# Shaping a minibinder against PerR

The target is the bacterial peroxide-responsive repressor PerR: MTSRRNTIQKDLVRNTVYEMRRHVTANEVYEFIKEAYPRIGKGTVYRNLDILVEEGALKKVEVPDGPNRFDFTLKNHYHVRCIKCGEVFDVDMDQIPDLLERIHNTHGIEFVDYDISFKGICPKCREKVKEEQHG

The starting binder has 63 residues: GEEELSPEQLAQIKAMIRELAERIGGKDPKAARLIRIIIEAAEKRNTPEAFREAYEIMKEIMQ

A model of the two together, with the target as the first chain:
Amino acid sequence: MTSRRNTIQKDLVRNTVYEMRRHVTANEVYEFIKEAYPRIGKGTVYRNLDILVEEGALKKVEVPDGPNRFDFTLKNHYHVRCIKCGEVFDVDMDQIPDLLERIHNTHGIEFVDYDISFKGICPKCREKVKEEQHG
Amino acid sequence: GEEELSPEQLAQIKAMIRELAERIGGKDPKAARLIRIIIEAAEKRNTPEAFREAYEIMKEIMQ
Repeated sequence: MTSRRNTIQKDLVRNTVYEMRRHVTANEVYEFIKEAYPRIGKGTVYRNLDILVEEGALKKVEVPDGPNRFDFTLKNHYHVRCIKCGEVFDVDMDQIPDLLERIHNTHGIEFVDYDISFKGICPKCREKVKEEQHG
Repeated sequence: GEEELSPEQLAQIKAMIRELAERIGGKDPKAARLIRIIIEAAEKRNTPEAFREAYEIMKEIMQ
């Protein structure tokens, strides 16, 4: 019988995601904690992140071309990734009605939900492009 | 654990955690951030088991 030990470790992982204030990968959370707590296990961090998502305490942000990220904010919203630096930002918009019904080639799949991952250029990277064009 | 702590034992554990936190936090700002998170978590749960767990993690941070 496996006990539910280290509930403080679960809270540590959860609140670390909060303190980082951005959409972070599991490895980024692990590296942040390991810096001051070298004995923390990588598996412990990864398992607790999964448990926290399963319990609804964190949201997993699926990124099509990279590792999944974790978000302390539980409100339904979408995300945009800067194509220059990779930074991920929140996009607060209403769901698009009837989006799933617009799929014509279904392959017989019953579509039940969707997520939207936008691509863009963040203000910092956009400023660098302007500087290079004027330089 | 299932061991029952007296109010005096619980207060002693809290005092030990506070003393350890000050010692660690004065030497390493990165550790101070994690320790703050750990203490707040234990205080929110407010159980003897949570404080004991917090203390053990803080000891591992010192090592």

The site combines two stretches of the target. One offers hydrophobic I8 and L12 among polar residues such as T7, D11, N15 and E19. The other presents F32, I33, A36 and Y37, with charged E35 and R39 alongside. The binder meets both with its helices 2 and 3.

All structures and binding outcomes here are computed predictions, not measurements. Each variant is built on, and compared with, the best design so far, called the template. Mutations always refer to the binder.

## 1. Q63→K

In comparison to the template, the binder carrying Q63→K shows a loss of predicted affinity. The binder's terminal glutamine lies against target R39 and hydrogen-bonds to it. Lysine stays in contact but replaces that bond with a pairing of positive charges, which plausibly repel. The starting design remains the template.

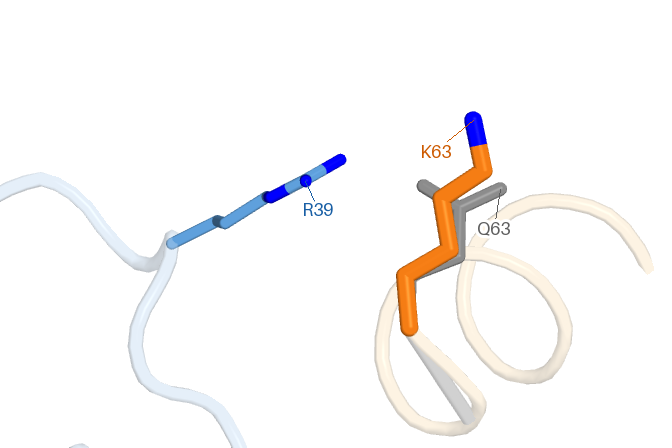
Q63→K beside target R39, with the old side chain in gray, the new one in orange and the target in blue. In every panel, a dashed line is a polar contact in that particular model; the discussion ignores those that don't recur across predictions.

## 2. L34→I and I37→L

Here's the takeaway for L34→I with I37→L: predicted binding improves. Both sit on helix 2. Binder I34 keeps the contacts with target F32, I33 and A36 and adds L12. Binder L37 retains target L12, N15 and E19, reaches T16 and forms a backbone hydrogen bond with N15.

Nearby, binder R33 gains a salt bridge to target E19, and binder I38 shifts from target I8 to L12. Leucine and isoleucine differ only in branching, so the gain probably reflects shape. Both mutations enter the template.

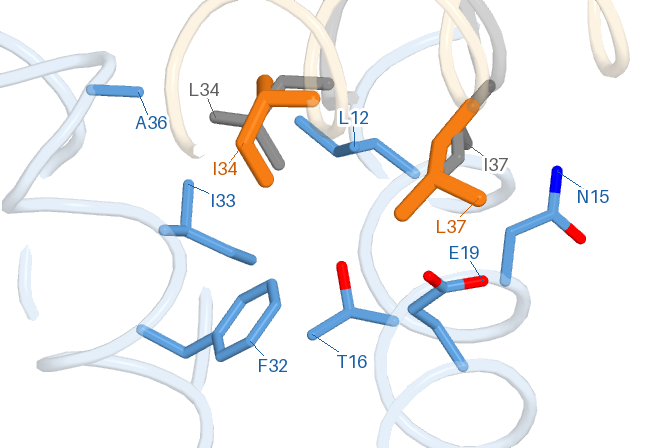
L34→I and I37→L with target L12, N15, T16, E19, F32, I33 and A36.

## 3. E60→Y

E60→Y is predicted to impair binding severely. On helix 3, binder E60 hydrogen-bonds to target Y37. Tyrosine touches target Y37 and R39 but forms no such bond, and binder I34 loses touch with target L12. A larger contact surface seems a poor substitute for the polar interaction, and the template keeps E60.

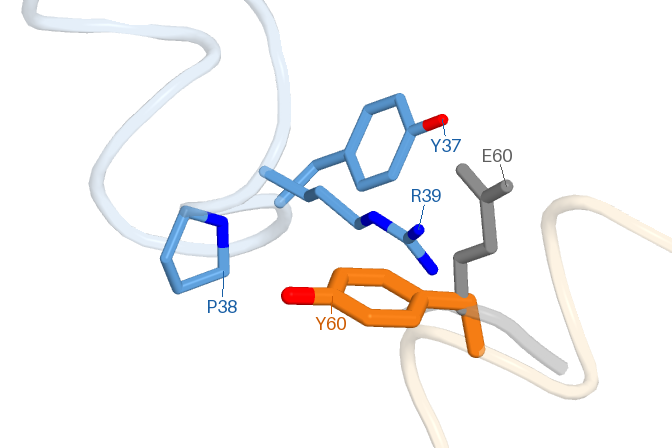
E60→Y with target Y37, P38 and R39.

## 4. E60→V

Note on E60→V: predicted binding goes down sharply. Valine also rests against target Y37 and R39, but its side chain cannot hydrogen-bond. Binder R33 and I34 lose packing against target E19 and L12, respectively. Since a small and a large replacement both fare badly, the missing bond to target Y37 is the likely common cause. The template is unchanged.

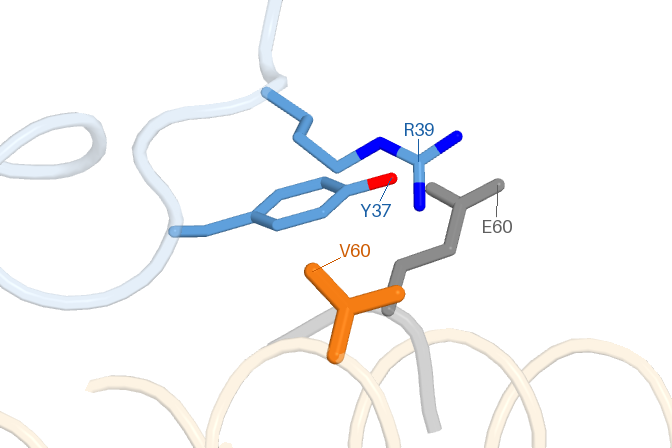
E60→V with target Y37 and R39.

## 5. R33→I and R45→L

In comparison to the template, the binder carrying R33→I and R45→L shows essentially no change in predicted affinity. Helix 2 gives up two salt bridges, to target E19 and D11, and a hydrogen bond to the target's N6 backbone. However, binder I33 still covers target E19 and F32, while binder L45 keeps target N6 and T7 and adds I8. Nonpolar contact may offset the losses, or the bridges may contribute little. Neither mutation is kept.

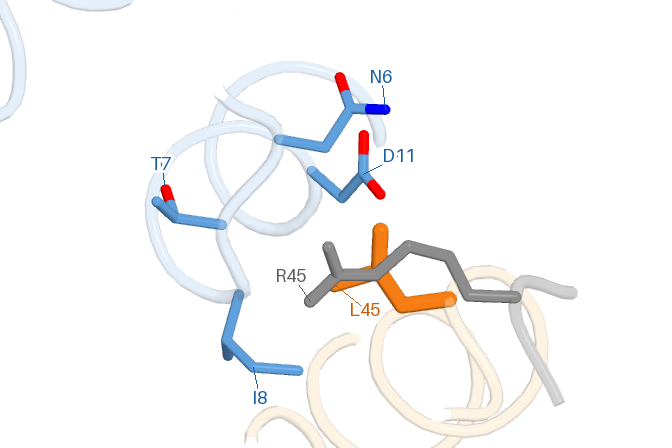
R45→L with target N6, T7, I8 and D11.

## 6. R45→K

Here's the takeaway for R45→K: modelled binding deteriorates. Lysine preserves the charge but contacts only target T7, losing the D11 salt bridge and both interactions with N6. Binder R33 and I34 also lose some packing. Leucine lacks the bridge too, yet is tolerated in the previous pair, so lysine's sparser contact may be the difference. The template keeps R45.

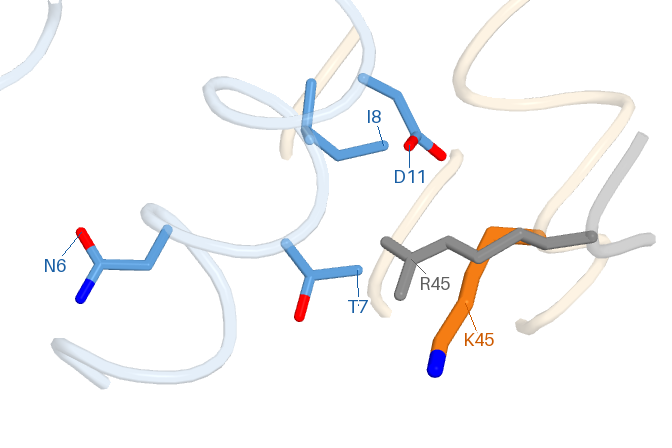
R45→K with target N6, T7, I8 and D11.

## 7. I57→L

I57→L is expected to make little difference to binding. On helix 3, isoleucine touches target I8 and Y37, whereas leucine touches target Q9 and Y37. Trading one neighbor for another at the same side-chain size appears to be an even exchange. The template retains I57.

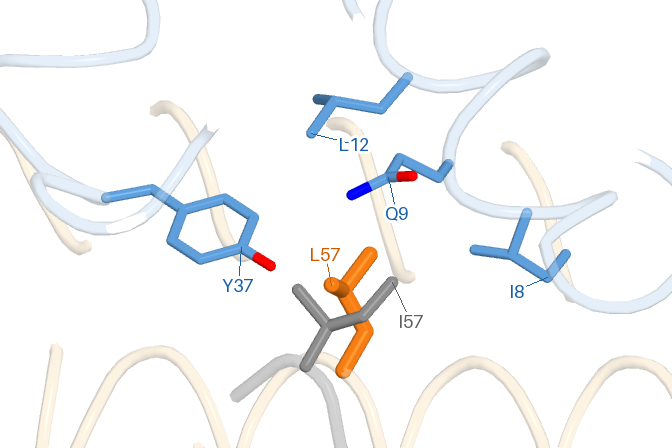
I57→L with target I8, Q9, L12 and Y37.

## 8. I61→F

Note on I61→F: computed binding drops steeply. Binder I61, at the end of helix 3, leans on target Y37. Phenylalanine keeps that contact and adds target A36, while binder E60 gains contact with target R39. The contacts do not explain the drop, although the rigid ring may be hard to accommodate. The mutation is discarded.

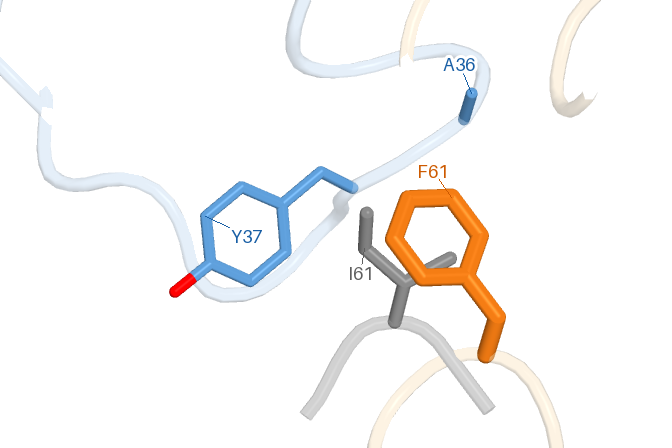
I61→F with target A36 and Y37.

## 9. I34→L

In comparison to the template, the binder carrying the reversion I34→L shows about the same predicted affinity. Leucine holds on to target L12, I33 and A36 but not F32, and binder R33 loses its salt bridge to target E19.

This variant differs from the starting design only by I37→L, so that mutation probably supplies most of the gain in variant 2. The template stays with I34.

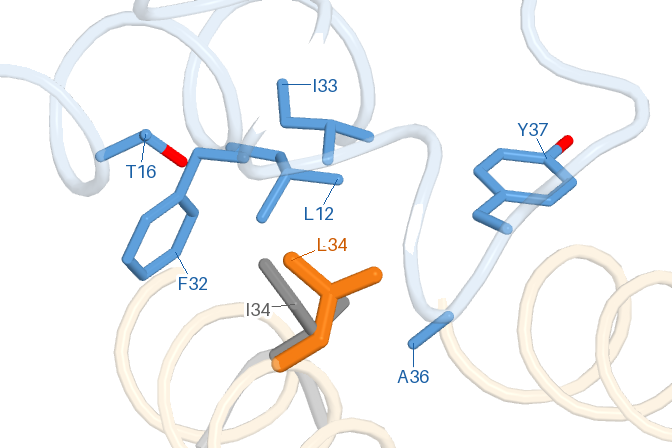
I34→L with target L12, T16, F32, I33, A36 and Y37.

## 10. E53→Q

Here's the takeaway for E53→Q: predicted binding improves. On helix 3, glutamate touches target I8 and hydrogen-bonds to its backbone. Glutamine preserves both interactions, adds a bond to the target's T7 backbone and contacts N6. Binder R45 meanwhile lets go of target N6 and comes near the like-charged target K10.

An amide can both donate and accept hydrogen bonds, whereas a carboxylate only accepts, which may suit this stretch of backbone. Q53 joins the template.

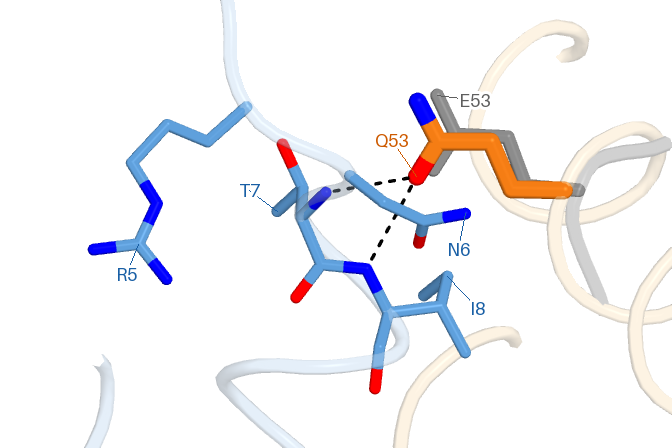
E53→Q with target R5, N6, T7 and I8.

## 11. A15→R and K30→R

A15→R with K30→R is predicted to leave binding much as it is. Binder position 15, on helix 1, has no lasting contact with the target as either residue. At position 30 on helix 2, arginine reproduces lysine's packing and salt bridge with target E35, so either positive side chain seems to serve. Neither mutation is carried forward.

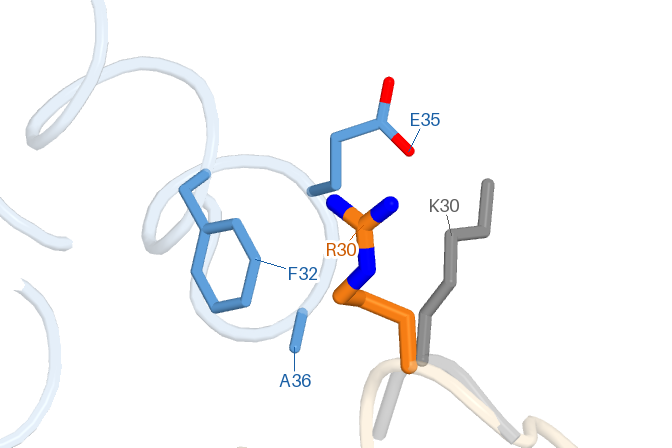
K30→R with target F32, E35 and A36.

## 12. Q53→S

Note on Q53→S: modelled binding goes down. Serine still touches target I8 but loses the N6 contact and the hydrogen bonds to the T7 and I8 backbone. Although polar, it is probably too short to span the distance that glutamine does. The template keeps Q53.

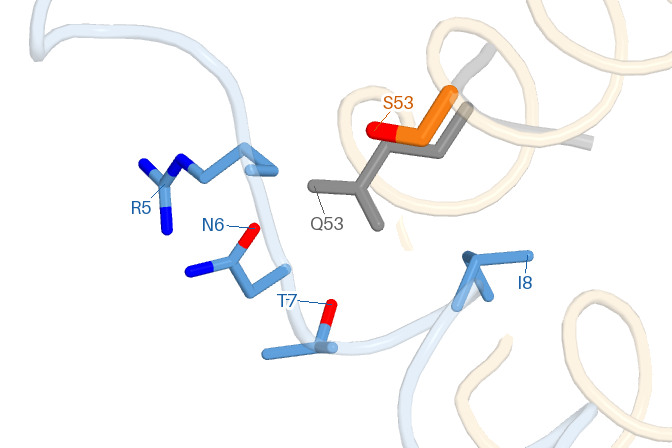
Q53→S with target R5, N6, T7 and I8.

## 13. K30→R

In comparison to the template, the binder carrying K30→R alone shows no appreciable change in predicted affinity. The salt bridge to target E35 again survives. Binder L37 loses its backbone hydrogen bond to target N15, and binder R45 its contact with target T7, at no evident cost. The template is unchanged.

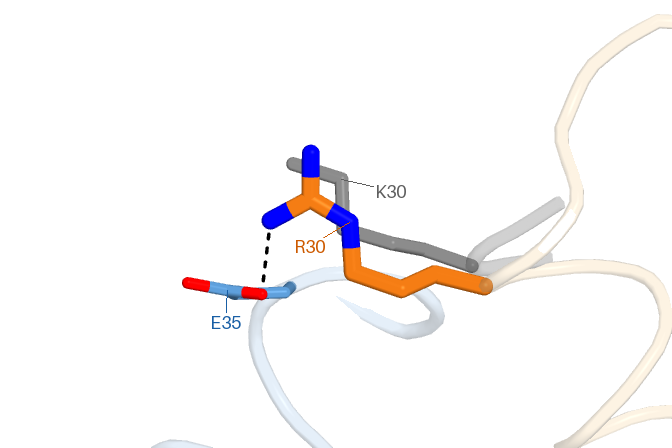
K30→R beside target E35.

## 14. K30→R and E60→Q

Here's the takeaway for K30→R with E60→Q: predicted binding holds steady. Binder R30 pairs with target E35 as before. Binder Q60 maintains the hydrogen bond to target Y37 and also touches R39. Set beside the tyrosine and valine variants, this suggests that position 60 depends on the hydrogen bond more than on a negative charge. The pair is not adopted.

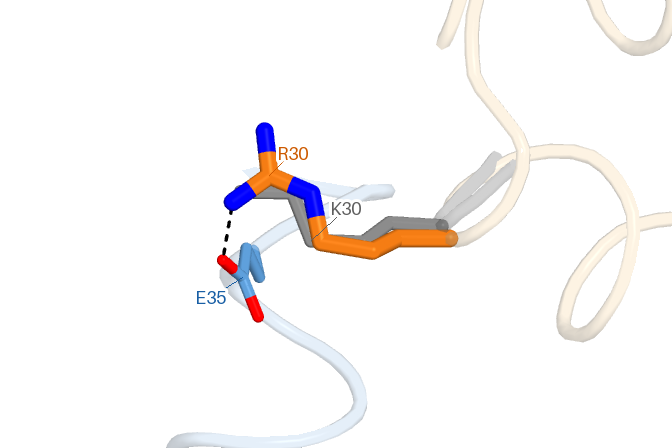
K30→R, one of the two mutations, beside target E35.

## 15. R45→Y and Q53→K

R45→Y with Q53→K is expected to impair binding greatly. Binder Y45 replaces the salt bridge to target D11 with a hydrogen bond and leaves target T7, while binder K44 takes up a bridge to D11. Binder K53 touches only target I8 and loses both backbone hydrogen bonds.

That loss echoes the serine variant and plausibly contributes, but the two mutations' effects cannot be separated. Both are dropped.

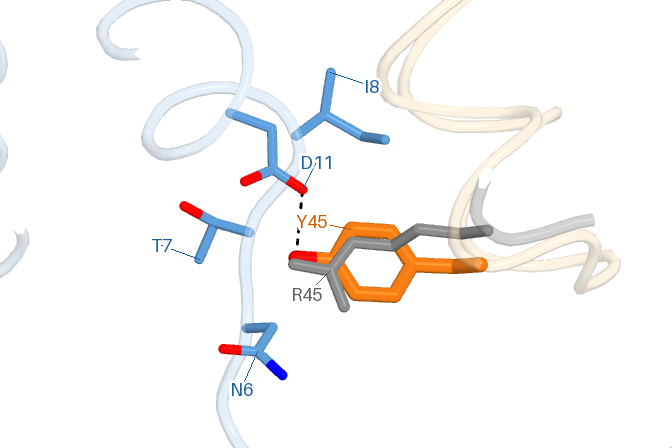
R45→Y with target N6, T7, I8 and D11.

## 16. D28→S, K30→R and F51→Y

Note on D28→S, K30→R and F51→Y together: predicted binding goes up. Binder R30 keeps the salt bridge to target E35, and now also lies against target F32 and hydrogen-bonds to its backbone. Binder positions 28, in a loop, and 51, on helix 3, make no persistent target contact before or after.

K30→R alone is neutral, so its companions may help position the arginine or act through the binder's own fold. No variant isolates either one. All three enter the template.

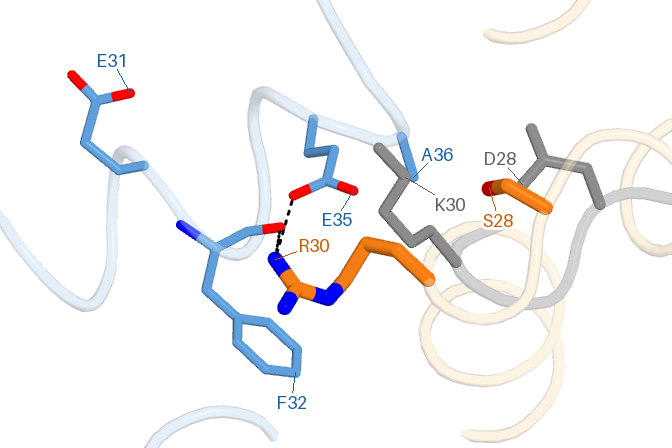
K30→R and D28→S with target E31, F32, E35 and A36.

## 17. A41→I and E60→Q

In comparison to the template, the binder carrying A41→I and E60→Q shows a large loss of predicted affinity. On helix 2, binder A41 sits against target I8 and D11, and isoleucine extends to L12 as well. Although some contacts form elsewhere, binder A50 loses target I8, and binder Q53 loses its bond to the target's T7 backbone.

Binder Q60 still bonds to target Y37 and is tolerated in variant 14, so suspicion falls on the added bulk at position 41. Neither mutation is kept.

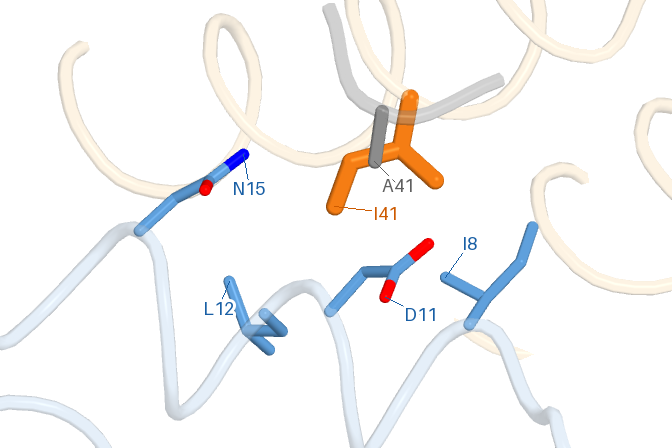
A41→I with target I8, D11, L12 and N15.

## 18. R30→H and A54→L

Here's the takeaway for R30→H with A54→L: computed binding deteriorates badly. Histidine preserves the interactions with target F32 but, being mostly uncharged, forms no salt bridge to E35. On helix 3, binder A54 only grazes target I8, and leucine finds no stable target partner.

Binder I34, A41 and Q53 each lose a contact too, hinting that the larger residue disturbs how the helices sit. Either mutation could be responsible, and the template stands.

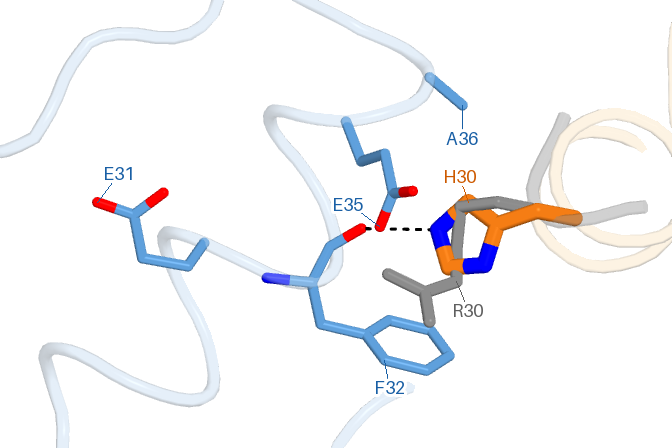
R30→H with target E31, F32, E35 and A36.

## 19. Q9→E and R33→T

Q9→E with R33→T is predicted to make no real difference to binding. Binder position 9, on helix 1, does not consistently meet the target in either form. Binder T33 still touches target E19 and F32 but gives up the salt bridge, which again appears dispensable. These mutations are not adopted.

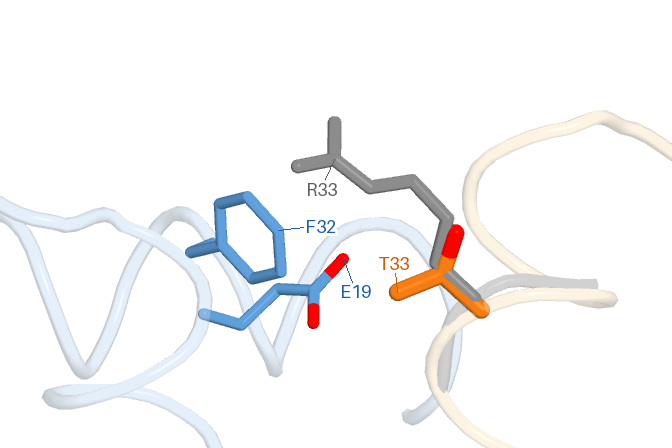
R33→T with target E19 and F32.

## What PerR wants from a binder

The best design overall is variant 16: GEEELSPEQLAQIKAMIRELAERIGGKSPRAARIIRLIIEAAEKRNTPEAYRQAYEIMKEIMQ

It carries D28→S, K30→R, L34→I, I37→L, F51→Y and E53→Q. Its predicted binding is far better than the starting design's, and its interface is modelled with confidence.

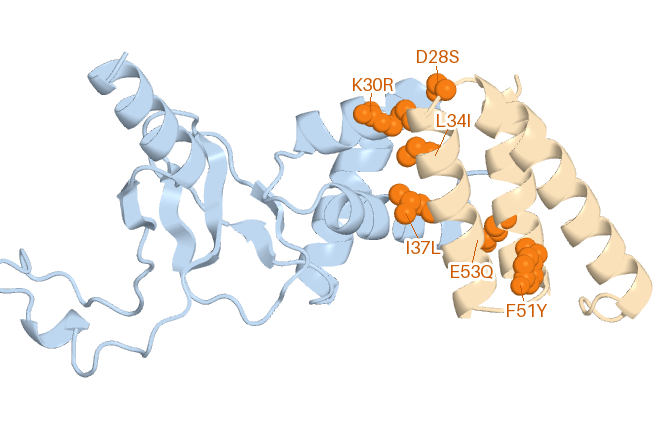
The final complex, with the target in pale blue, the binder in pale orange and side chains that differ from the start as orange spheres.

On helix 2, the predictions favor an aliphatic center: leucine at binder position 37 against target L12, N15, T16 and E19, and isoleucine or leucine at 34 against target L12, I33 and A36. At the edges, they favor a positive residue at 30 facing target E35, best as arginine alongside binder S28 and Y51, and arginine over lysine at 45. Binder position 33 is permissive.

On helix 3 and the tail, they favor well-placed hydrogen bonds: glutamine at 53 for the backbone of target T7 and I8, glutamate or glutamine at 60 for target Y37, and glutamine at 63 for target R39. Isoleucine or leucine at 57 and isoleucine at 61 complete the packing around target Y37.

They disfavor losing the hydrogen bonds at binder positions 53 and 60, placing lysine beside target R39, and putting phenylalanine at 61. The alanines at 41 and 54 are probably best left small, though that evidence comes only from paired mutations.